Scientist: The target is a DUF1878 domain-containing protein from Priestia koreensis: MEPLEARVRRLEYYIELALDANGVHKKPFFEMVIQHELEKEEVAAIYKLCEEVYERYVQQKKEGLVNYMPLLTHFVGMLNIKLPPHQTIQALWEQGMYTDLMKELFMLSSQVRG

The starting binder is a nanobody, numbered sequentially along its chain: QVQLQESGGGLVQAGGSLRLSCTASGRTFSKFIFGWFRQAPGKDREFVAAIGRSSSPPDNAGSVKGRFTISRDNAKNTVYLQMNSLKPEDTAVYYCAAFGPDPYSPFGLIIYWGQGTQVTVSS

Predicted complex (target, then binder):
């Protein structure tokens, strides 16, 4: 029977190999999940938030709105406190997740910055 | 740095109204965008309403649409939440939040939270 510590060390090594082989830097949101030690349930909650804001974005766009700053406040205020908002928006956009929304939120967050 | 102070909470009968206020310290009030959030005991935080910098339309959560109105008065450095037709389900601690530039990071944005004000709606 393999000692638990030896199994953990082997799995950690396999994870390092897998991250290198798949180019984790091309998956910046997943990199943030790992870096900030998010649990699976916390990531699922982030996806639910993205879906909710996306549905509101689509509806507002359909209604002819062009100013989405309140959606930025909604997203940022509900985002998991472990994650920095501007960097998370950029990471989701760069990873191709909710791309239209995240591009809009990134532009708005840059306007709020200055 | 910004400090937020909520007021206007209390006990109210179902069907009643309350007006929450959130006063912000600091000369950068006009650069911030604001929102109201709430959290009931044993539940996750919930988005209520948000308002941008200009007179753009505010955004409200579906559960409060038509009943709650967010507004801002830049001259008074104050954000308001007018709550009408209150229901027992609206019982929660209400938090004001301000989102804007991080003075200590050129790449960052920061959110400031108030301490919260209790709203209790009796049936």
């Amino acid at each position: 029977m393999e000692p638990l510590e030896a199994r953990v060390r082997r799995l950690e090594y396999y994870i390092e190999l897998a991250l290198d082989a798949n180019g984790v830097h091309k998956k910046p949101f997943f990199e943030m999940v790992i870096q900030h030690e998010l649990e699976k349930e916390e990531v699922a909650a982030i996806y639910k938030l993205c879906e909710e804001v996306y549905e509101r974005y689509v509806q507002q766009k359909k209604e002819g709105l062009v100013n989405y700053m309140p959606l930025l406040t909604h997203f940022v205020g509900m985002l998991n406190i472990k994650l920095p908002p501007h960097q998370t928006i950029q990471a989701l956009w760069e990873q191709g997740m909710y791309t239209d929304l995240m591009k809009e939120l990134f532009m708005l967050s840059s306007q709020v910055r200055g | 740095q910004v400090q937020l102070q909520e007021s206007g909470g209390g006990l109210v009968q179902a069907g009643g109204s309350l007006r929450l206020s959130c006063t912000a310290s600091g000369r950068t009030f006009s650069k911030f965008i604001f929102g109201w959030f709430r959290q009931a005991p044993g539940k996750d935080r919930e988005f209520v309403a948000a308002i941008g910098r200009s007179s753009s339309p505010p955004d409200n959560a579906g559960s409060v649409k038509g009943r709650f109105t967010i507004s801002r008065d830049n001259a008074k450095n104050t954000v308001y939440l007018q709550m009408n037709s209150l229901k027992p389900e609206d019982t929660a601690v209400y938090y004001c939040a301000a989102f804007g530039p991080d003075p200590y990071s050129p790449f960052g944005l920061i959110i400031y939270w108030g301490q919260g004000t209790q709203v209790t709606v009796s049936s």

Where do they meet?

Colleague: On a mostly helical surface. The binder's CDR3 covers target Leu72, Val76 and Val112, CDR2 reaches Arg56 and Asn67, and the framework lies along His74, Gly77 and Met78. All structures and binding effects here are computed, with nothing made or measured.

Scientist: Binder Pro101, in CDR3, grazes target Val112 and Arg113. Is Pro101→Tyr an upgrade or a downgrade?

Colleague: A large predicted downgrade. Tyrosine rests against Arg113, but binder Leu109 loses His86 and Ser109, and Phe99 loses Pro85. Replacing the rigid proline probably rearranges the loop.

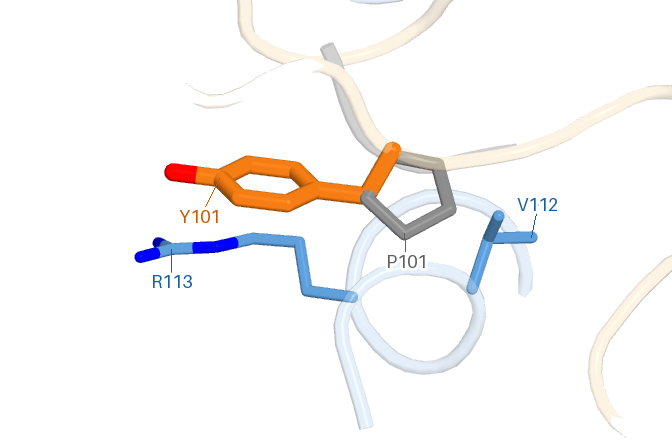
Pro101→Tyr beside target Val112 and Arg113, with the old side chain gray, the new one orange and target residues blue. Each close-up shows one of several predicted models, with close polar atoms joined by dashes; a bond that most other predictions lack is treated as absent in the text.

Scientist: Binder Lys31, in CDR1, only brushes Val112. Does Lys31→Thr/Pro101→Gln cost us binding?

Colleague: Yes, a heavy predicted loss. No reliable binding arrangement emerges. Losing the proline may matter again, though either swap could be responsible.

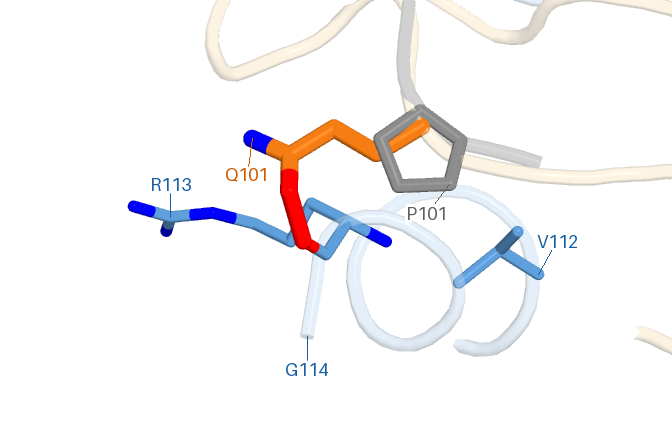
Pro101→Gln near target Val112, Arg113 and Gly114.

Scientist: In CDR3, Phe99 contacts target Leu72, Val76 and Pro85, while Phe107 skims His86 and Arg113. Is Phe99→Leu/Phe107→Pro favourable?

Colleague: Yes, predicted favourable, and it becomes the reference. Leu99 keeps Leu72 and Val76, Pro107 makes a backbone hydrogen bond to Arg113, and binder Leu109 trades His86 for Leu72. A smaller side chain and a stiffer loop may seat better, but the credit is shared.

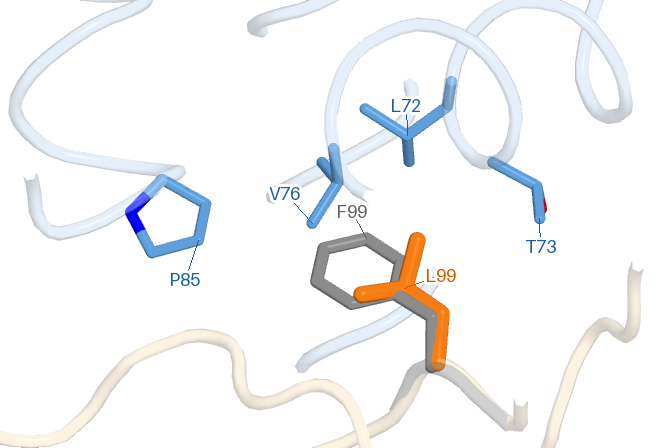
Phe99→Leu among target Leu72, Thr73, Val76 and Pro85.

Scientist: Binder Pro107 now holds that bond, and Ile111 in CDR3 sits against target Val76. Is Pro107→Ile/Ile111→Asp bad news?

Colleague: Yes, predicted binding suffers badly. Ile107 keeps the bond and adds Gln87, but Asp111 hardly reaches Val76, and Leu109 loses Leu72. A charge beside that nonpolar patch is a plausible cause, as is a looser loop.

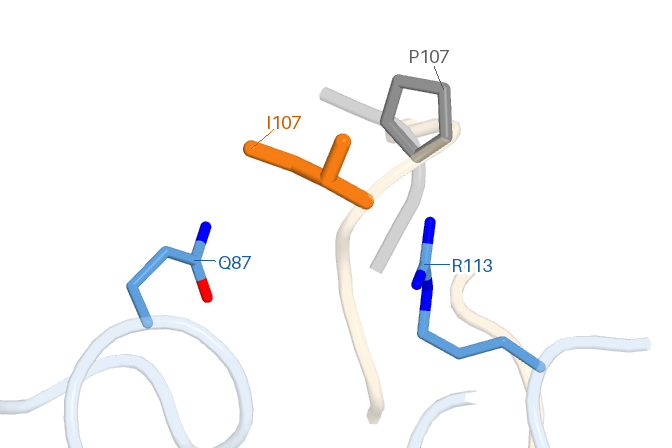
Pro107→Ile with target Gln87 and Arg113.

Scientist: CDR2's Asp59 has a salt bridge to target Arg56, a hydrogen bond to Gln60 and contact with Pro70. CDR3's Gly100 grazes Val112. With Asp59→Glu/Gly100→Lys, is the binder stronger or weaker?

Colleague: Weaker, by prediction. Glutamate keeps the salt bridge but exchanges Gln60 and Pro70 for Leu71 and His74. Lys100 finds no lasting partner, and Pro107's hydrogen bond disappears. The longer acid or the lost glycine could be shifting the fit.

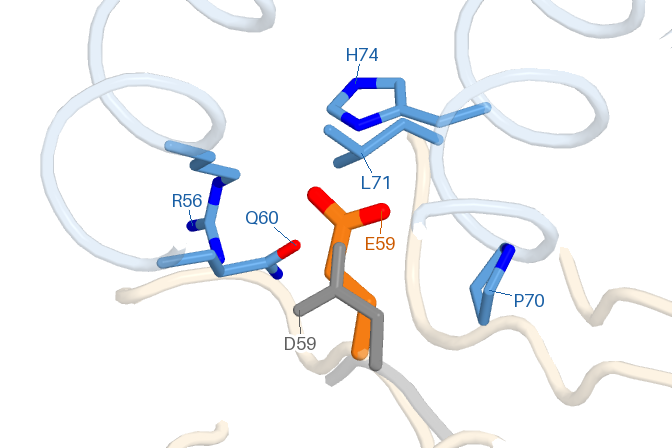
Asp59→Glu amid target Arg56, Gln60, Pro70, Leu71 and His74.

Scientist: Gly108, in CDR3, has only a glancing contact with target Arg113. Does Gly108→Gln leave binding increased, decreased or unchanged?

Colleague: Increased in the prediction, so this is the new reference. Glutamine merely brushes Gln87 and Arg113, and binder Phe47 loses Met78. The contacts don't explain the gain.

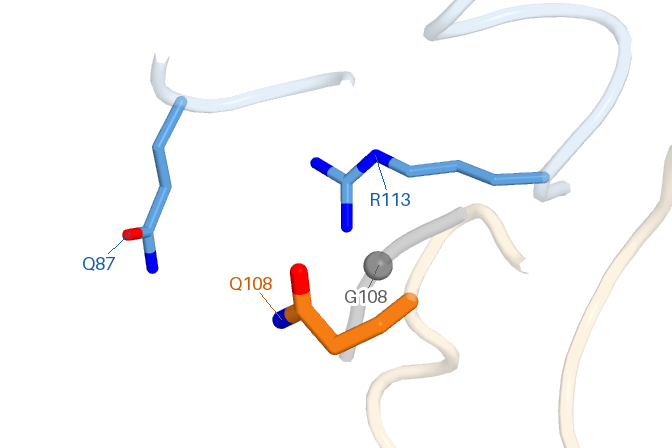
Gly108→Gln near target Gln87 and Arg113.

Scientist: Take that lightly engaged Gln108, plus CDR2's Ser56, which touches target Asn67. Is Ser56→Met/Gln108→Trp a step up or down?

Colleague: A long predicted step down. Methionine keeps Asn67 and tryptophan lies against Arg113, but binder Leu109 loses Arg113 and Arg53 loses Met69. The added bulk may displace useful neighbours.

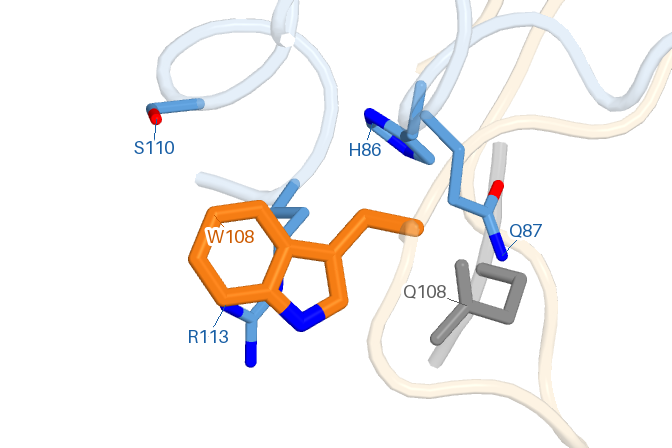
Gln108→Trp with target His86, Gln87, Ser110 and Arg113.

Scientist: Binder Leu99 nestles against target Leu72 and Val76. Is there a price for Leu99→Gln?

Colleague: Yes, a steep one in modelled binding. Glutamine keeps both contacts and even hydrogen-bonds to Thr73. That probably doesn't repay burying a polar amide among nonpolar side chains.

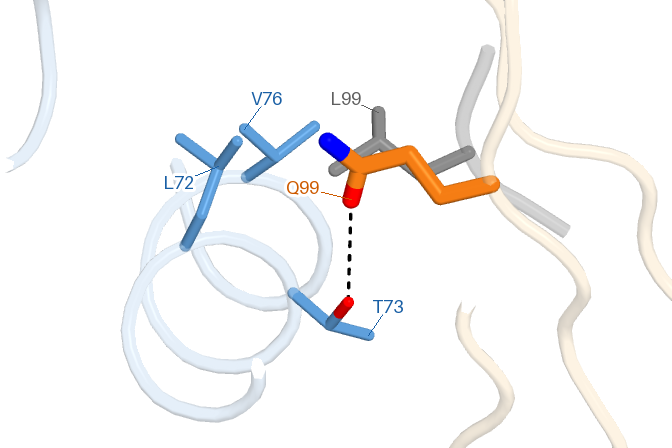
Leu99→Gln beside target Leu72, Thr73 and Val76.

Scientist: Binder Leu109 touches target Leu72, Ser109, Val112 and Arg113. Would Leu109→Met be a favourable change?

Colleague: No, it is predicted to be unfavourable. Methionine keeps Leu72 and Ser109 but turns toward Pro85 and His86, giving up Val112 and Arg113. Leucine's branched shape seems to matter as well as its hydrophobicity.

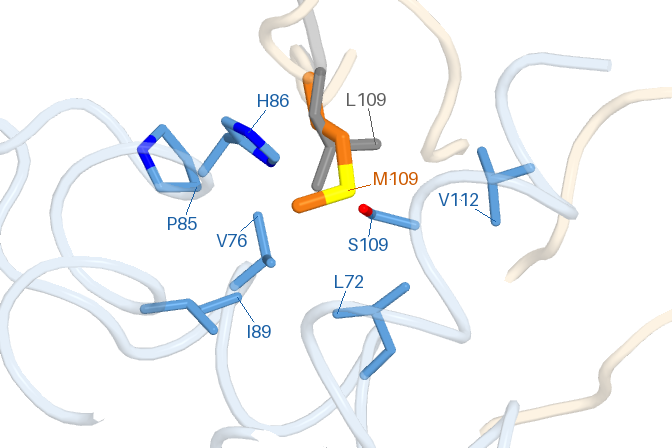
Leu109→Met surrounded by target Leu72, Pro85, His86, Ser109 and Val112.

Scientist: CDR1's Ile33 rests on target Met69. Does Ile33→Tyr spell trouble?

Colleague: Yes, expected binding falls. Tyrosine keeps Met69 and adds Val112, but binder Phe37 loses Thr73, Arg53 loses Met69 and Leu109 loses Arg113. The ring may be too large to fit without moving the interface.

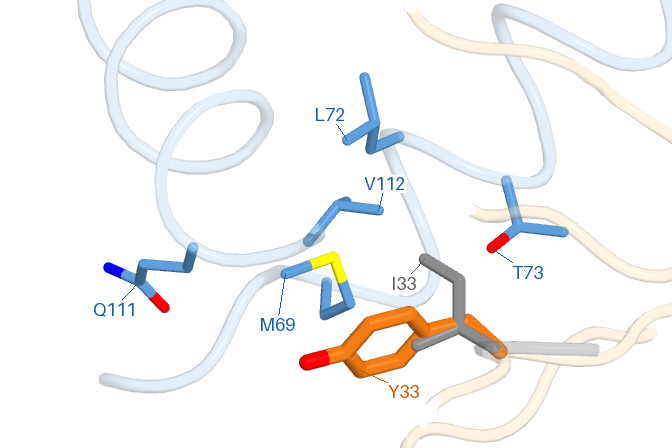
Ile33→Tyr near target Met69, Thr73 and Val112.

Scientist: Binder Lys31 still just skims target Val112. Would you call Lys31→Arg stronger or weaker?

Colleague: Neither; predicted binding is comparable, and the reference stays. Arginine has the same faint contact, so either positive side chain seems acceptable at this edge.

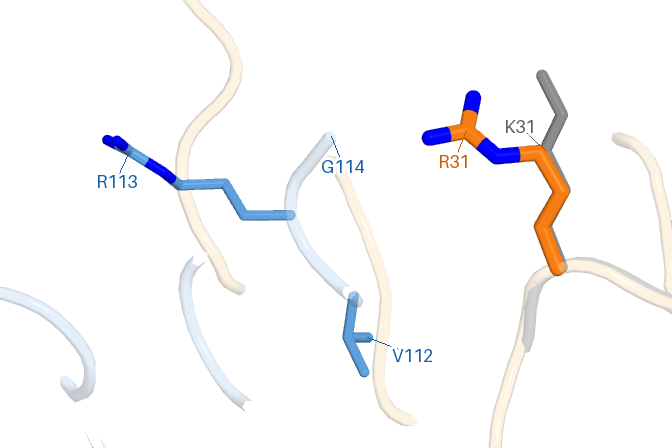
Lys31→Arg near target Val112, Arg113 and Gly114.

Scientist: Binder Leu99 meets Leu72 and Val76, and Gln108 brushes Gln87 and Arg113. How would you classify Leu99→Phe/Gln108→Lys?

Colleague: Predicted binding is greatly decreased. Phenylalanine regains Pro85, but lysine settles on nothing, and binder Pro101 loses Arg113. The ring could crowd the loop, or Arg113 could repel the lysine; the pair can't separate these.

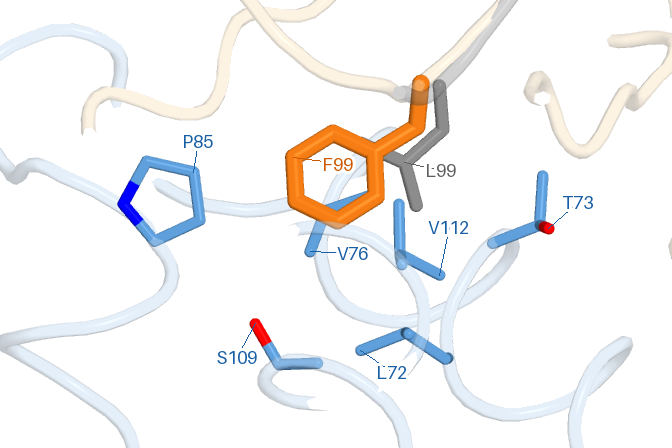
Leu99→Phe among target Leu72, Val76, Pro85 and Val112.

Scientist: Binder Ser56 touches Asn67, and Leu109 spans Leu72 to Val112. Is Ser56→Ile/Leu109→Asp an upgrade or a downgrade?

Colleague: A severe predicted downgrade, without a trustworthy bound structure. Burying a charge in place of Leu109 is the likely problem, although Ile56 may contribute.

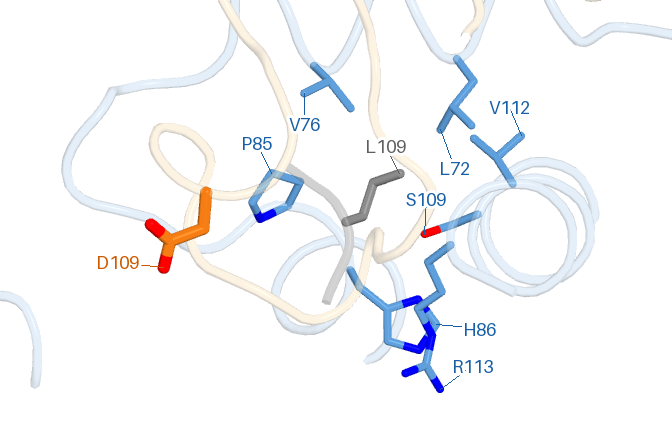
Leu109→Asp, laid onto the earlier design's pose, among target Leu72, Val76, Ser109, Val112 and Arg113.

Scientist: Leu109 fills that same spot, and binder Ile111 covers target Val76. Do we lose anything with Leu109→Gln/Ile111→Asn?

Colleague: Yes, a great deal of predicted binding. Gln109 only grazes Pro85, Asn111 keeps no consistent contact, and Pro101 loses Arg113. Even uncharged polar groups seem poor substitutes on this patch.

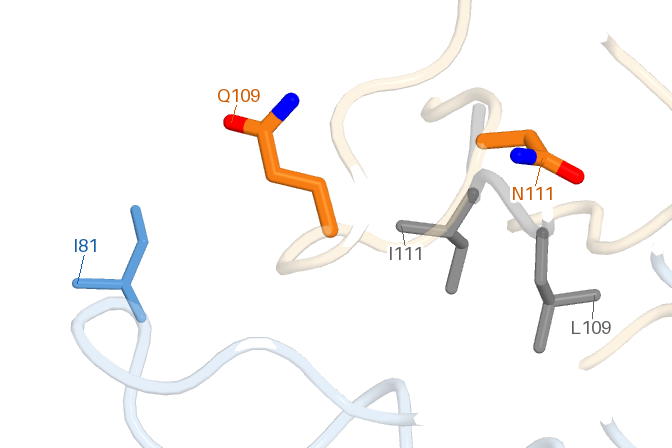
Leu109→Gln/Ile111→Asn with target Ile81, the old binder laid onto the new pose.

Scientist: CDR1's Gly35 lightly meets target Thr73, and Pro101 now leans on Arg113. Is Gly35→Ser/Pro101→Tyr favourable?

Colleague: No, strongly unfavourable as modelled. Serine adds no firm contact. Tyrosine reaches Val112 and Arg113, while binder Leu109 loses Arg113 and Arg53 loses Met69. Tyr101 also fares poorly alone, making it the likelier cause.

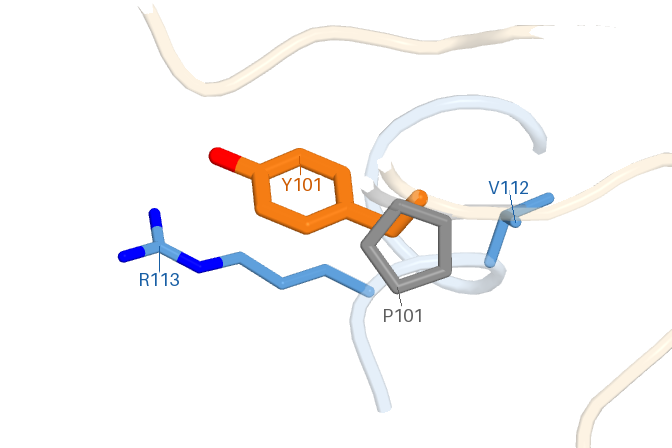
Pro101→Tyr against target Val112 and Arg113.

Scientist: Binder Pro107 both rests on and hydrogen-bonds to Arg113, and Ile111 contacts Val76. Is Pro107→Ala/Ile111→His bad news?

Colleague: Yes, computed binding drops sharply. Alanine keeps the backbone bond but no longer rests on Arg113, and histidine still meets Val76. Lost rigidity, a more polar partner for valine, or both could explain it.

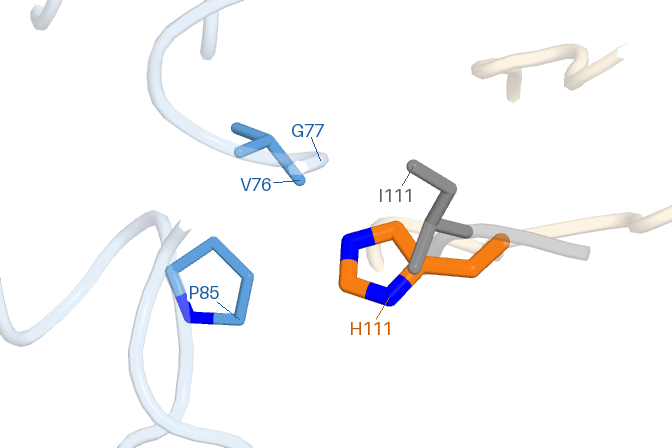
Ile111→His near target Val76, Gly77 and Pro85.

Scientist: CDR1's Phe34 is scarcely in contact with target Thr73. Does Phe34→Asn bind more strongly or more weakly?

Colleague: Neither; the prediction is about level, so the reference stands. Asparagine is equally marginal, suggesting that this side chain contributes little to the interface. That doesn't establish that the fold is unharmed.

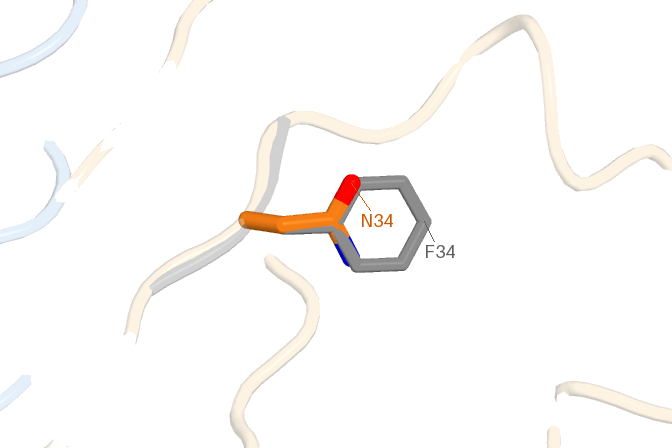
Phe34→Asn, with no target residue close enough to draw.

Scientist: Which design comes out best overall?

Colleague: The one carrying Phe99→Leu/Phe107→Pro/Gly108→Gln, predicted to bind far better than the start, with a confidently modelled interface: QVQLQESGGGLVQAGGSLRLSCTASGRTFSKFIFGWFRQAPGKDREFVAAIGRSSSPPDNAGSVKGRFTISRDNAKNTVYLQMNSLKPEDTAVYYCAALGPDPYSPPQLIIYWGQGTQVTVSS

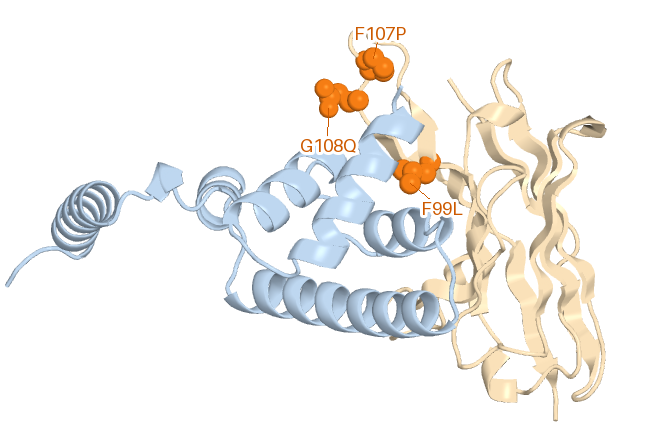
The whole final complex, target pale blue and binder pale orange, with side chains that differ from the start as orange spheres.

Scientist: So what does this target want from a binder?

Colleague: The predictions favour branched, nonpolar CDR3 side chains: Leu99, Leu109 and Ile111 over target Leu72, Val76 and Val112. Beside target Arg113, they favour Pro101, Pro107 with its backbone hydrogen bond, and Gln108, whose benefit is unexplained.

Around that core, the best design keeps binder Ile33 on Met69 and Asp59 paired with Arg56 and Gln60. Its framework residues Phe37, Arg45, Phe47 and Trp113 cover target Thr73, His74, Gly77 and Met78, though no swap probes them. Binder positions 31 and 34 tolerate arginine and asparagine, respectively.

The predictions argue against polar or charged groups on the nonpolar patch, methionine at binder position 109, and tyrosine at 33 or 101. Evidence for positions 59, 107 and 111 comes only from paired swaps, so it is less certain. A new contact is no guarantee of better predicted binding, especially when neighbouring residues lose theirs.